Biochemist: A tyrosine on one helix of our target, a PIN domain-containing protein from Nostocales, meets both the first and second helices of a 70-residue minibinder.

The target sequence is: MPSALLDACVLFPMYLRDTLLSTAEAGLYVPYWSQNILDEAMSNLILKGKVSVEQAQNLQQTLKAAFPEAMVTVLAELEAVMTNNPKDRHVLAAAVMAKASIIVTHNLTDFDANALTPWEIKAF

The starting binder is: QEDEKEEIISSFKIALKFLKALSEEEDEEVVYEFLAMVLKQFENMMKNKGFSDDDIEDLRKIAREFFDDD

Here is the predicted structure of the unmutated complex.
């Protein structure tokens, strides 16, 4: 069962988030995220007027409760050696920490092949 | 409503790409089972939002094109 790191941009849209988590719950793959990824997703939901601050807090707690093993801690020294787009290095580092072979993201251009190949990770 | 349709279709396409990536590492029957689940989930989402049968058929077209790739 493959492991996939979910980027903030695929957790932000409700339809995509629900589908990715439903398929994970059904056993298709094992999802991972970092706290920074969750913070970005919740901040974007609040900024775009999709949820209140309270609703974002409730959503985050629901995700953590439903997937208690999904959280990874990202080491700053690992993030510092990533070579993809600087703003998304924390995402690639999180995937390495999780030993995930897949990153699910809407921003494929931020995860160039040269940056991913050393870690044997593919972005989709 | 048109902006919402585009968001749903975009999300569906990303979900299909993810399933295709997994099909290279999973049993083909398992992937088809999840494809059916994802399609039904998105069809229900469109129905609940009041989209027409023609709009819902667009999802089926997209899924068929994914299935018919070489």
């Amino acid at each position: 069962m493959p492991s996939a790191l979910l980027d903030a941009c695929v957790l932000f849209p409700m339809y995509l988030r629900d589908t990715l988590l439903s398929t994970a719950e059904a056993g298709l793959y094992v999802p991972y995220w970092s706290q920074n990824i969750l913070d970005e997703a919740m901040s974007n939901l609040i900024l775009k007027g999709k949820v209140s601050v309270e609703q974002a807090q409730n959503l985050q707690q629901t995700l953590k409760a439903a997937f208690p093993e999904a959280m990874v801690t990202v080491l700053a020294e690992l993030e510092a050696v990533m070579t993809n787009n600087p703003k998304d290095r924390h995402v690639l580092a999180a995937a390495v920490m999780a030993k995930a072979s897949i990153i699910v993201t809407h921003n494929l251009t931020d995860f160039d092949a040269n940056a991913l190949t050393p870690w044997e990770i593919k972005a989709f | 409503q048109e902006d919402e349709k585009e968001e749903i279709i975009s999300s569906f396409k990303i979900a299909l790409k993810f399933l295709k990536a997994l099909s290279e590492e999973e049993d083909e029957e398992v992937v088809y089972e999840f494809l059916a689940m994802v399609l039904k989930q998105f069809e229900n989402m469109m129905k609940n939002k009041g989209f027409s049968d023609d709009d819902i058929e667009d999802l089926r077209k997209i899924a068929r094109e994914f299935f018919d790739d070489d």

How do they fit together?

Structural biologist: That tyrosine is target Tyr15. Binder helix 1 runs from it to a hydrophobic patch around target Ile102 and Val104, while helix 2 lies along target Thr19, Ser22 and Thr23. All structures and binding changes here are computed predictions, not experimental observations.

Biochemist: The best design so far serves as the parent sequence, and every swap is in the binder. What does p.Ser11Gly/p.Ile14Ala/p.Ala21Thr/p.Phe34Ala do?

Structural biologist: Originally, Ser11 touches target Leu16, Ile14 meets target Leu16 and His106, Ala21 rests on target Phe124, and Phe34 covers target Thr23, Ala26 and Leu28. The mutant is predicted to impair binding greatly. No reliable bound arrangement emerges. Trimming hydrophobic side chains probably costs packing, though no single swap can be blamed.

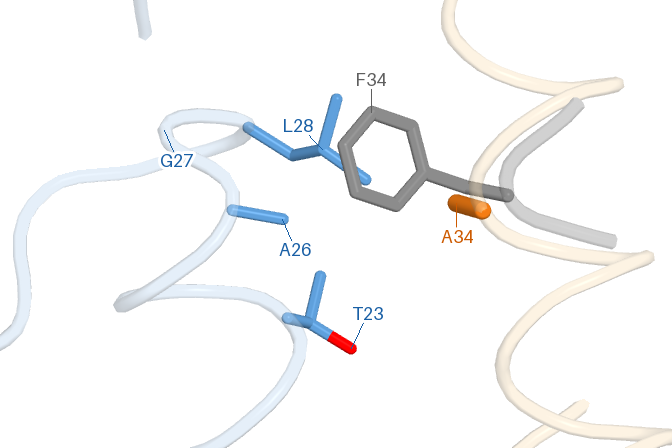
The p.Phe34Ala swap, with the old side chain gray, the new one orange, and target Thr23, Ala26, Gly27 and Leu28 blue. Dashes in these pictures mark polar contacts in a single prediction; the text follows the consensus of the predictions, so the two can differ.

Biochemist: And p.Glu25Trp/p.Phe34Glu?

Structural biologist: Glu25, ending helix 1, only grazes target Pro2, while Phe34 on helix 2 has the contacts just described. This pair is predicted to improve binding and becomes the parent sequence. Trp25 spreads over target Pro2, Ser101 and Ile102, and Glu34 hydrogen-bonds to target Thr23 while still touching Leu28. The broad ring and new bond may both help, although binder Gln41 loses its hydrogen bond to target Ser22.

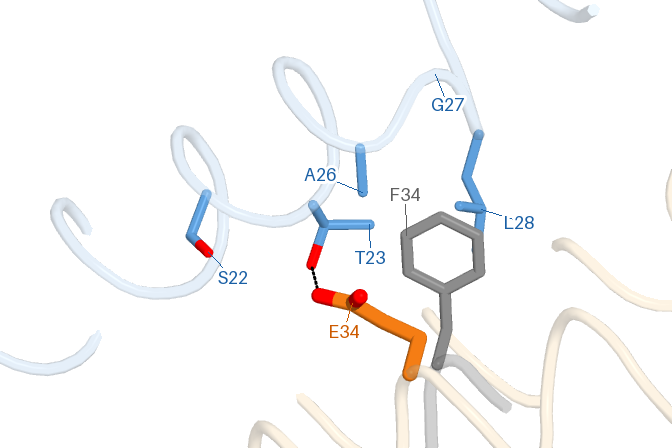
The p.Phe34Glu swap beside target Thr23, Ala26 and Leu28.

Biochemist: What about p.Phe18Tyr/p.Ala21Lys/p.Leu22Phe/p.Glu26Asp?

Structural biologist: Phe18 on helix 1 nestles among target Ala4, Leu20, Tyr29, Ile102 and Val104. Ala21 touches target Phe124, Leu22 meets target Leu28 and Tyr29, and Glu26 also reaches that leucine. Binding is predicted to be severely impaired, with no dependable docking. Extra bulk and polarity may be too much for this hydrophobic patch.

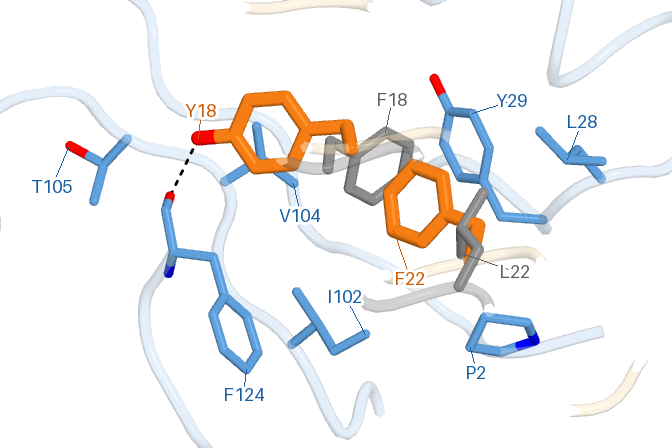
The p.Phe18Tyr/p.Leu22Phe swaps among target Leu28, Tyr29, Ile102 and Val104.

Biochemist: How does p.Glu24Asp/p.Trp25Phe/p.Glu34Ile/p.Phe42Ile fare?

Structural biologist: Glu24 forms a salt bridge with target Lys122, Trp25 and Glu34 hold their newly gained contacts, and Phe42 leans on target Thr19. The combination is predicted to impair binding sharply. Asp24 loses the bridge, Phe25 keeps only target Pro2, Ile34 packs without hydrogen-bonding, and Ile42 scarcely reaches target Thr19. These losses probably add up.

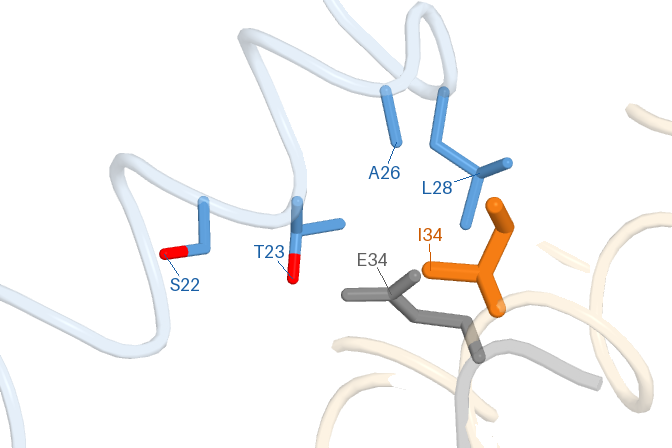
The p.Glu34Ile swap near target Thr23, Ala26 and Leu28.

Biochemist: What happens with p.Glu7Asp?

Structural biologist: Glu7, early in helix 1, just brushes target Pro13. Predicted binding is essentially unchanged, so the parent sequence stays. The shorter Asp7 makes no lasting contact, suggesting that the original one matters little.

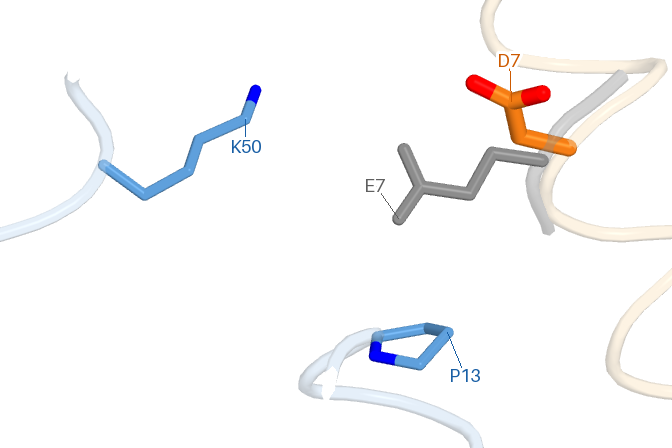
The p.Glu7Asp swap with target Pro13 and Lys50.

Biochemist: And p.Leu22Tyr?

Structural biologist: Leu22 sits against target Leu28 and Tyr29. This swap alone is predicted to impair binding greatly. The binder cannot be placed with confidence, so the new contacts are unknown, but a larger ring with a polar tip plausibly fits poorly in leucine's space.

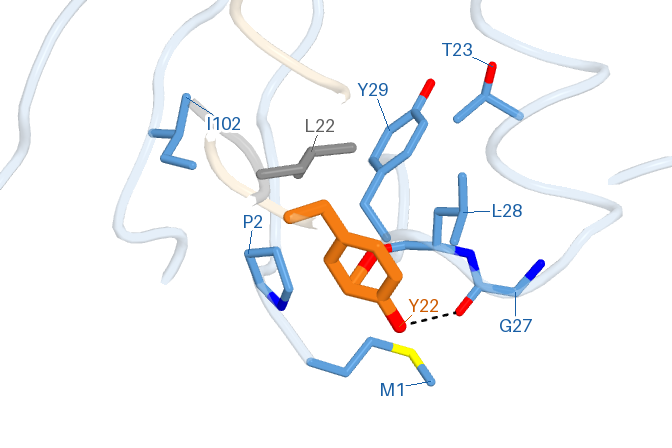
The p.Leu22Tyr swap amid target Pro2, Leu28, Tyr29 and Ile102.

Biochemist: What does p.Met45Ile do?

Structural biologist: Met45 on helix 2 lies against target Tyr15. Isoleucine is predicted to improve binding and is carried forward. It touches the same tyrosine, so the contacts don't explain the gain. Perhaps the stiffer side chain gives up less freedom on binding.

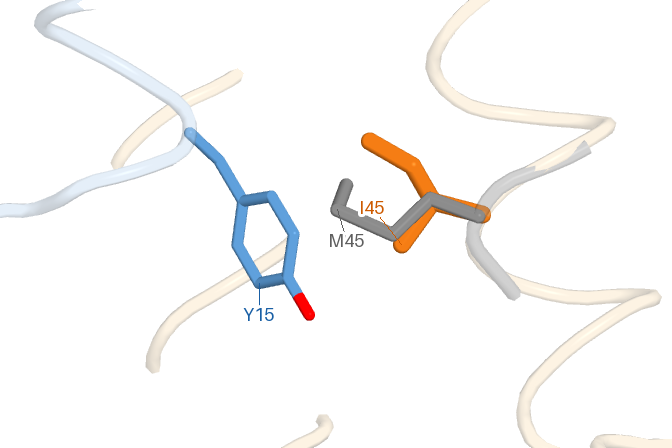
The p.Met45Ile swap beside target Tyr15.

Biochemist: How about p.Glu26Tyr?

Structural biologist: Glu26, in the loop after helix 1, touches target Leu28. The prediction is for about the same binding, and the swap is not kept. Tyr26 adds contact with target Pro2 and a hydrogen bond to the target's Leu28 backbone. However, binder Leu22 loses target Tyr29 and binder Val30 loses target Leu28, which may cancel the gain.

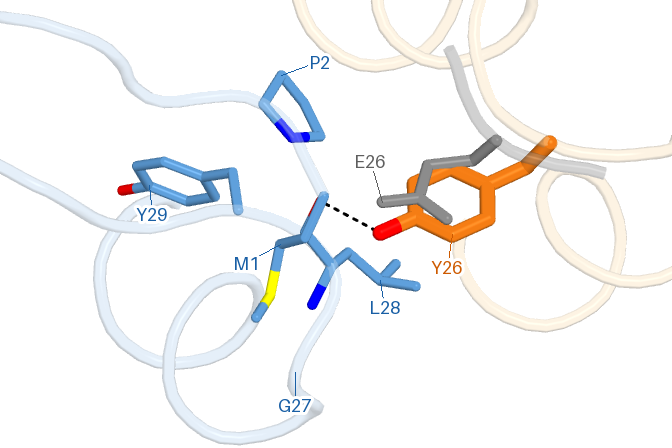
The p.Glu26Tyr swap near target Pro2, Leu28 and Tyr29.

Biochemist: And p.Lys61Glu?

Structural biologist: Lys61 on helix 3 has no persistent contact with the target. Reversing its charge is predicted to leave binding much as it is, and the parent sequence stands. Glu61 likewise finds no partner, probably being too far away.

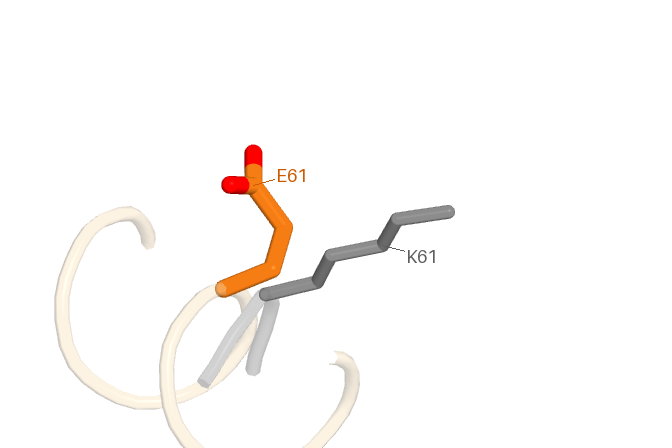
The p.Lys61Glu swap, with no target residue close enough to draw.

Biochemist: What comes of p.Ser11Ile/p.Lys49Thr?

Structural biologist: Ser11 contacts target Leu16, and Lys49 on helix 2 now only skims target Tyr15. Together the swaps are predicted to impair binding. Ile11 reaches target Tyr15 as well as Leu16, while Thr49 remains marginal, so the contacts offer no clear reason.

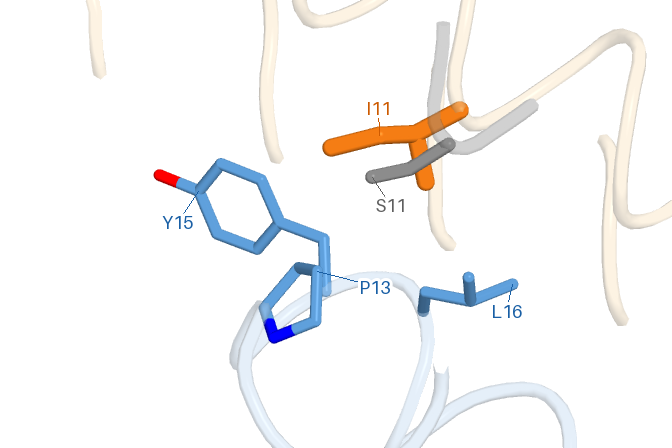
The p.Ser11Ile swap with target Pro13, Tyr15 and Leu16.

Biochemist: And the mutant p.Ser10Gly/p.Glu34Ser?

Structural biologist: Ser10 lightly touches target His106, while Glu34 hydrogen-bonds to target Thr23 and rests against Leu28. A large impairment of binding is predicted. Gly10 makes no stable contact, and Ser34 retains only target Leu28. Serine may be too short for the bond, and glycine may also loosen helix 1.

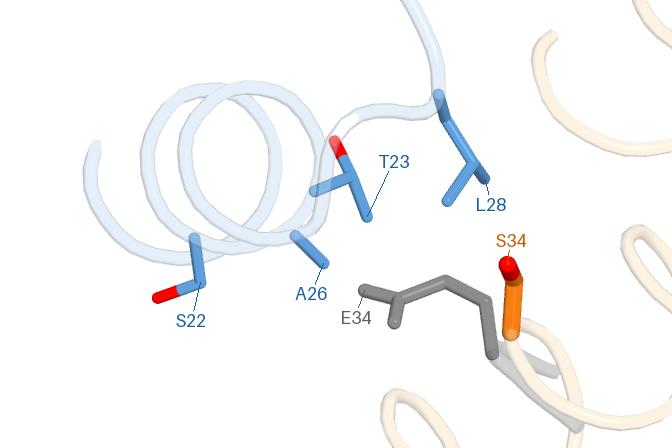
The p.Glu34Ser swap beside target Thr23, Ala26 and Leu28.

Biochemist: What about p.Phe18Tyr/p.Glu34Lys?

Structural biologist: Phe18 occupies the hydrophobic patch around target Val104, and Glu34 bonds to target Thr23. This mutant is predicted to impair binding severely, and yields no trustworthy complex. Burying a hydroxyl, replacing a hydrogen-bond acceptor with lysine, or both could be responsible.

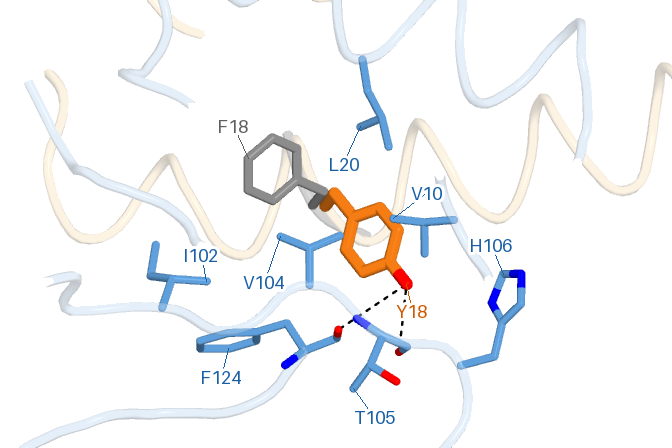
The p.Phe18Tyr swap among target Leu20, Ile102, Val104 and Phe124.

Biochemist: How does p.Trp25Val fare?

Structural biologist: Trp25 covers target Pro2, Ser101 and Ile102. Valine is predicted to impair binding. It reaches only the proline, and binder Glu24 loses its salt bridge to target Lys122. Since this swap comes alone, it suggests that the large ring itself contributes.

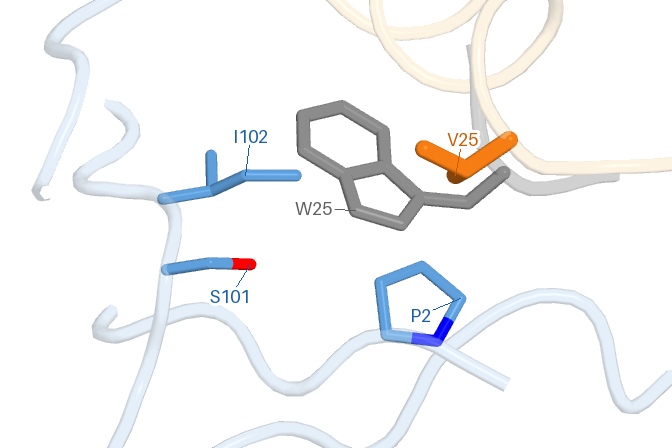
The p.Trp25Val swap with target Pro2, Ser101 and Ile102.

Biochemist: And p.Phe18Tyr/p.Phe42Asn?

Structural biologist: Phe18 sits in its hydrophobic patch, and Phe42 on helix 2 lies against target Tyr15 and Thr19. Predicted binding is greatly impaired, with no convincing placement of the binder. Both swaps add polarity at packing sites. Every mutant with Tyr18 fares this way, which casts suspicion on the hydroxyl without isolating it.

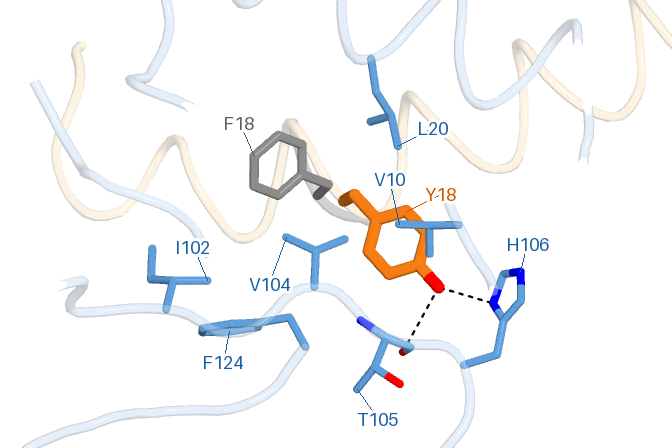
The p.Phe18Tyr swap near target Val10, Leu20, Ile102 and Val104.

Biochemist: What does p.Gln41Lys do?

Structural biologist: Gln41 on helix 2 makes only glancing contact with target Thr19 and Ser22. The swap is predicted to improve binding and joins the parent sequence. Lys41 rests against target Thr19 and forms a salt bridge with target Asp18. That pairing of opposite charges is the likely benefit.

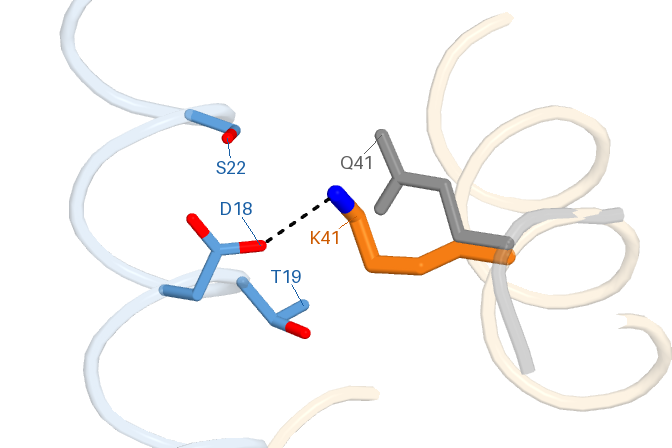
The p.Gln41Lys swap beside target Asp18, Thr19 and Ser22.

Biochemist: And p.Glu26Tyr on this parent sequence?

Structural biologist: Glu26 still touches target Leu28. Again no appreciable change in binding is predicted, and glutamate stays. Tyr26 gains the same packing and backbone bond as before, apparently offset by the same losses at binder Leu22 and Val30.

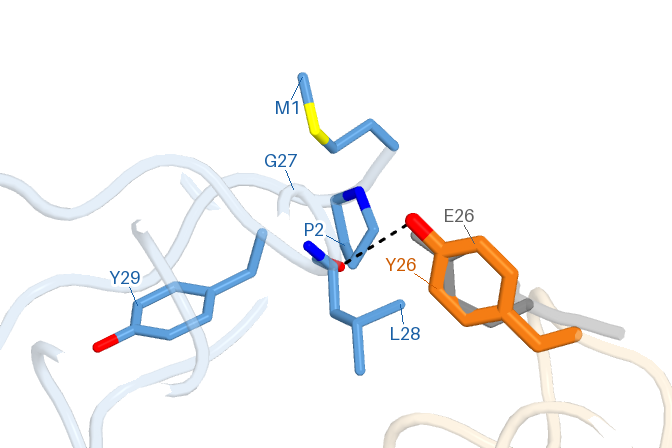
The p.Glu26Tyr swap with target Pro2, Gly27 and Leu28.

Biochemist: What about p.Glu34Leu/p.Phe42Trp?

Structural biologist: Glu34 bonds to target Thr23, and Phe42 contacts target Tyr15 and Thr19. The pair is predicted to impair binding greatly. Leu34 keeps the packing but not the bond, while Trp42 adds target Leu16. Elsewhere, binder Phe18 loses target Ala4 and Ile102, and binder Leu22 loses target Leu28, suggesting that helix 1 sits less snugly.

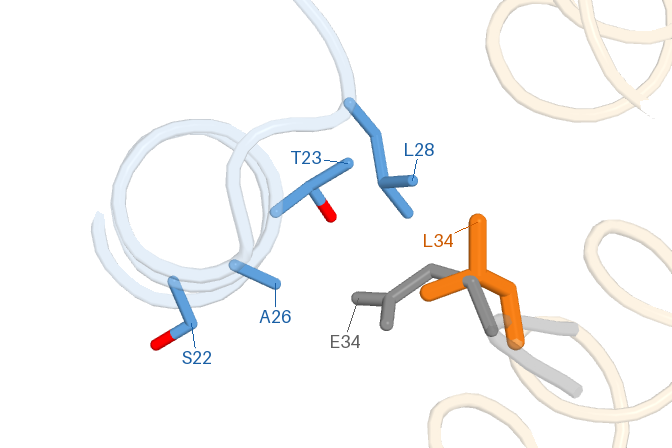
The p.Glu34Leu swap near target Thr23, Ala26 and Leu28.

Biochemist: And p.Ser11Asp/p.Leu16Met/p.Asp27Pro/p.Phe42Trp?

Structural biologist: Ser11 touches target Leu16, and Phe42 meets target Tyr15 and Thr19. The binder's own Leu16 and its loop residue Asp27 make no regular target contact. This mutant is predicted to improve binding and becomes the parent sequence.

Asp11 hydrogen-bonds to target His106 and lies against Pro13 and Leu16. Trp42 covers target Tyr15 and Leu16 and hydrogen-bonds to Thr19, while binder Met16 and Pro27 stay off the interface. Binder Lys41 trades contact with target Thr19 for a bond to Ser22. The new hydrogen bonds may explain the gain, though no swap is isolated. Since Trp42 is tolerated here, the previous mutant's loss probably involves its Leu34.

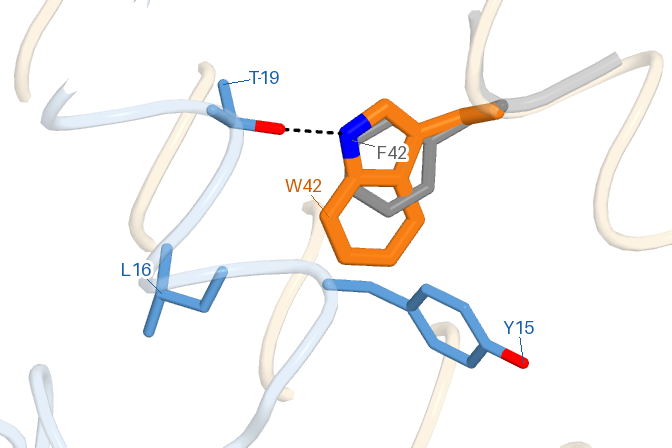
The p.Phe42Trp swap beside target Tyr15, Leu16 and Thr19.

Biochemist: How does p.Glu24Lys/p.Asp70Asn fare?

Structural biologist: Glu24 pairs with target Lys122, while Asp70 at the binder's end has no consistent target partner. Binding is predicted to stay about level, so neither swap is kept. Asn70 remains unengaged, and Lys24 puts a like charge near target Lys122. The contacts don't explain this tolerance, though water may screen the charges.

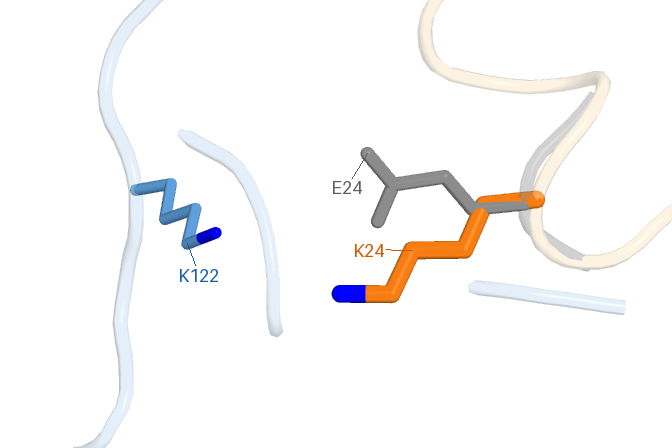
The p.Glu24Lys swap beside target Lys122.

Biochemist: Which design is best overall?

Structural biologist: The one carrying p.Ser11Asp/p.Leu16Met/p.Glu25Trp/p.Asp27Pro/p.Phe34Glu/p.Gln41Lys/p.Phe42Trp/p.Met45Ile, which together are predicted to improve binding greatly over the start.

Its sequence is: QEDEKEEIISDFKIAMKFLKALSEWEPEEVVYEELAMVLKKWENIMKNKGFSDDDIEDLRKIAREFFDDD

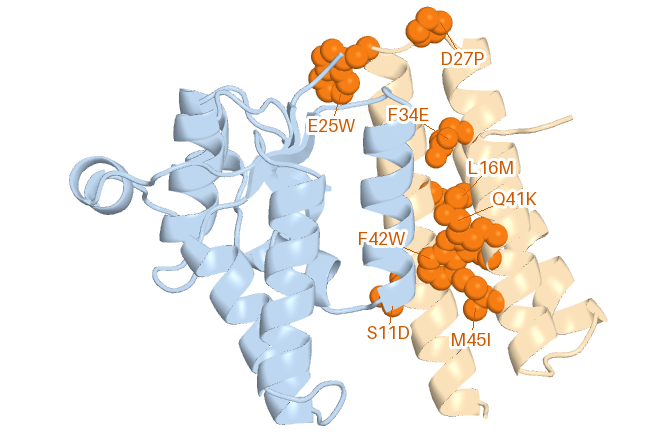
The whole final complex, with the target pale blue, the binder pale orange, and side chains that differ from the start as orange spheres.

Biochemist: So what does this target want from a binder?

Structural biologist: On helix 1, the predictions favor a closely fitted hydrophobic center: Phe18 in the patch around target Val104, Leu22 against target Leu28 and Tyr29, and a broad Trp25 over target Pro2 and Ile102. Binder Ile14 and Ala21 extend that surface. On helix 2, they favor Ile45 against target Tyr15 and a positive Lys41 opposite target Asp18.

They also favor side chains that both pack and hydrogen-bond, with Asp11, Glu34 and Trp42 meeting target His106, Thr23 and Thr19 respectively, although that evidence comes only from combined swaps.

The predictions argue against tyrosine at binder position 22 and a small side chain at 25, and, with less certain attribution, against tyrosine at 18 or giving up Glu34. The swaps at 7, 26 and 61 make little predicted difference by themselves, so a suitable fit at the central positions appears to count for more than contacts at the edge.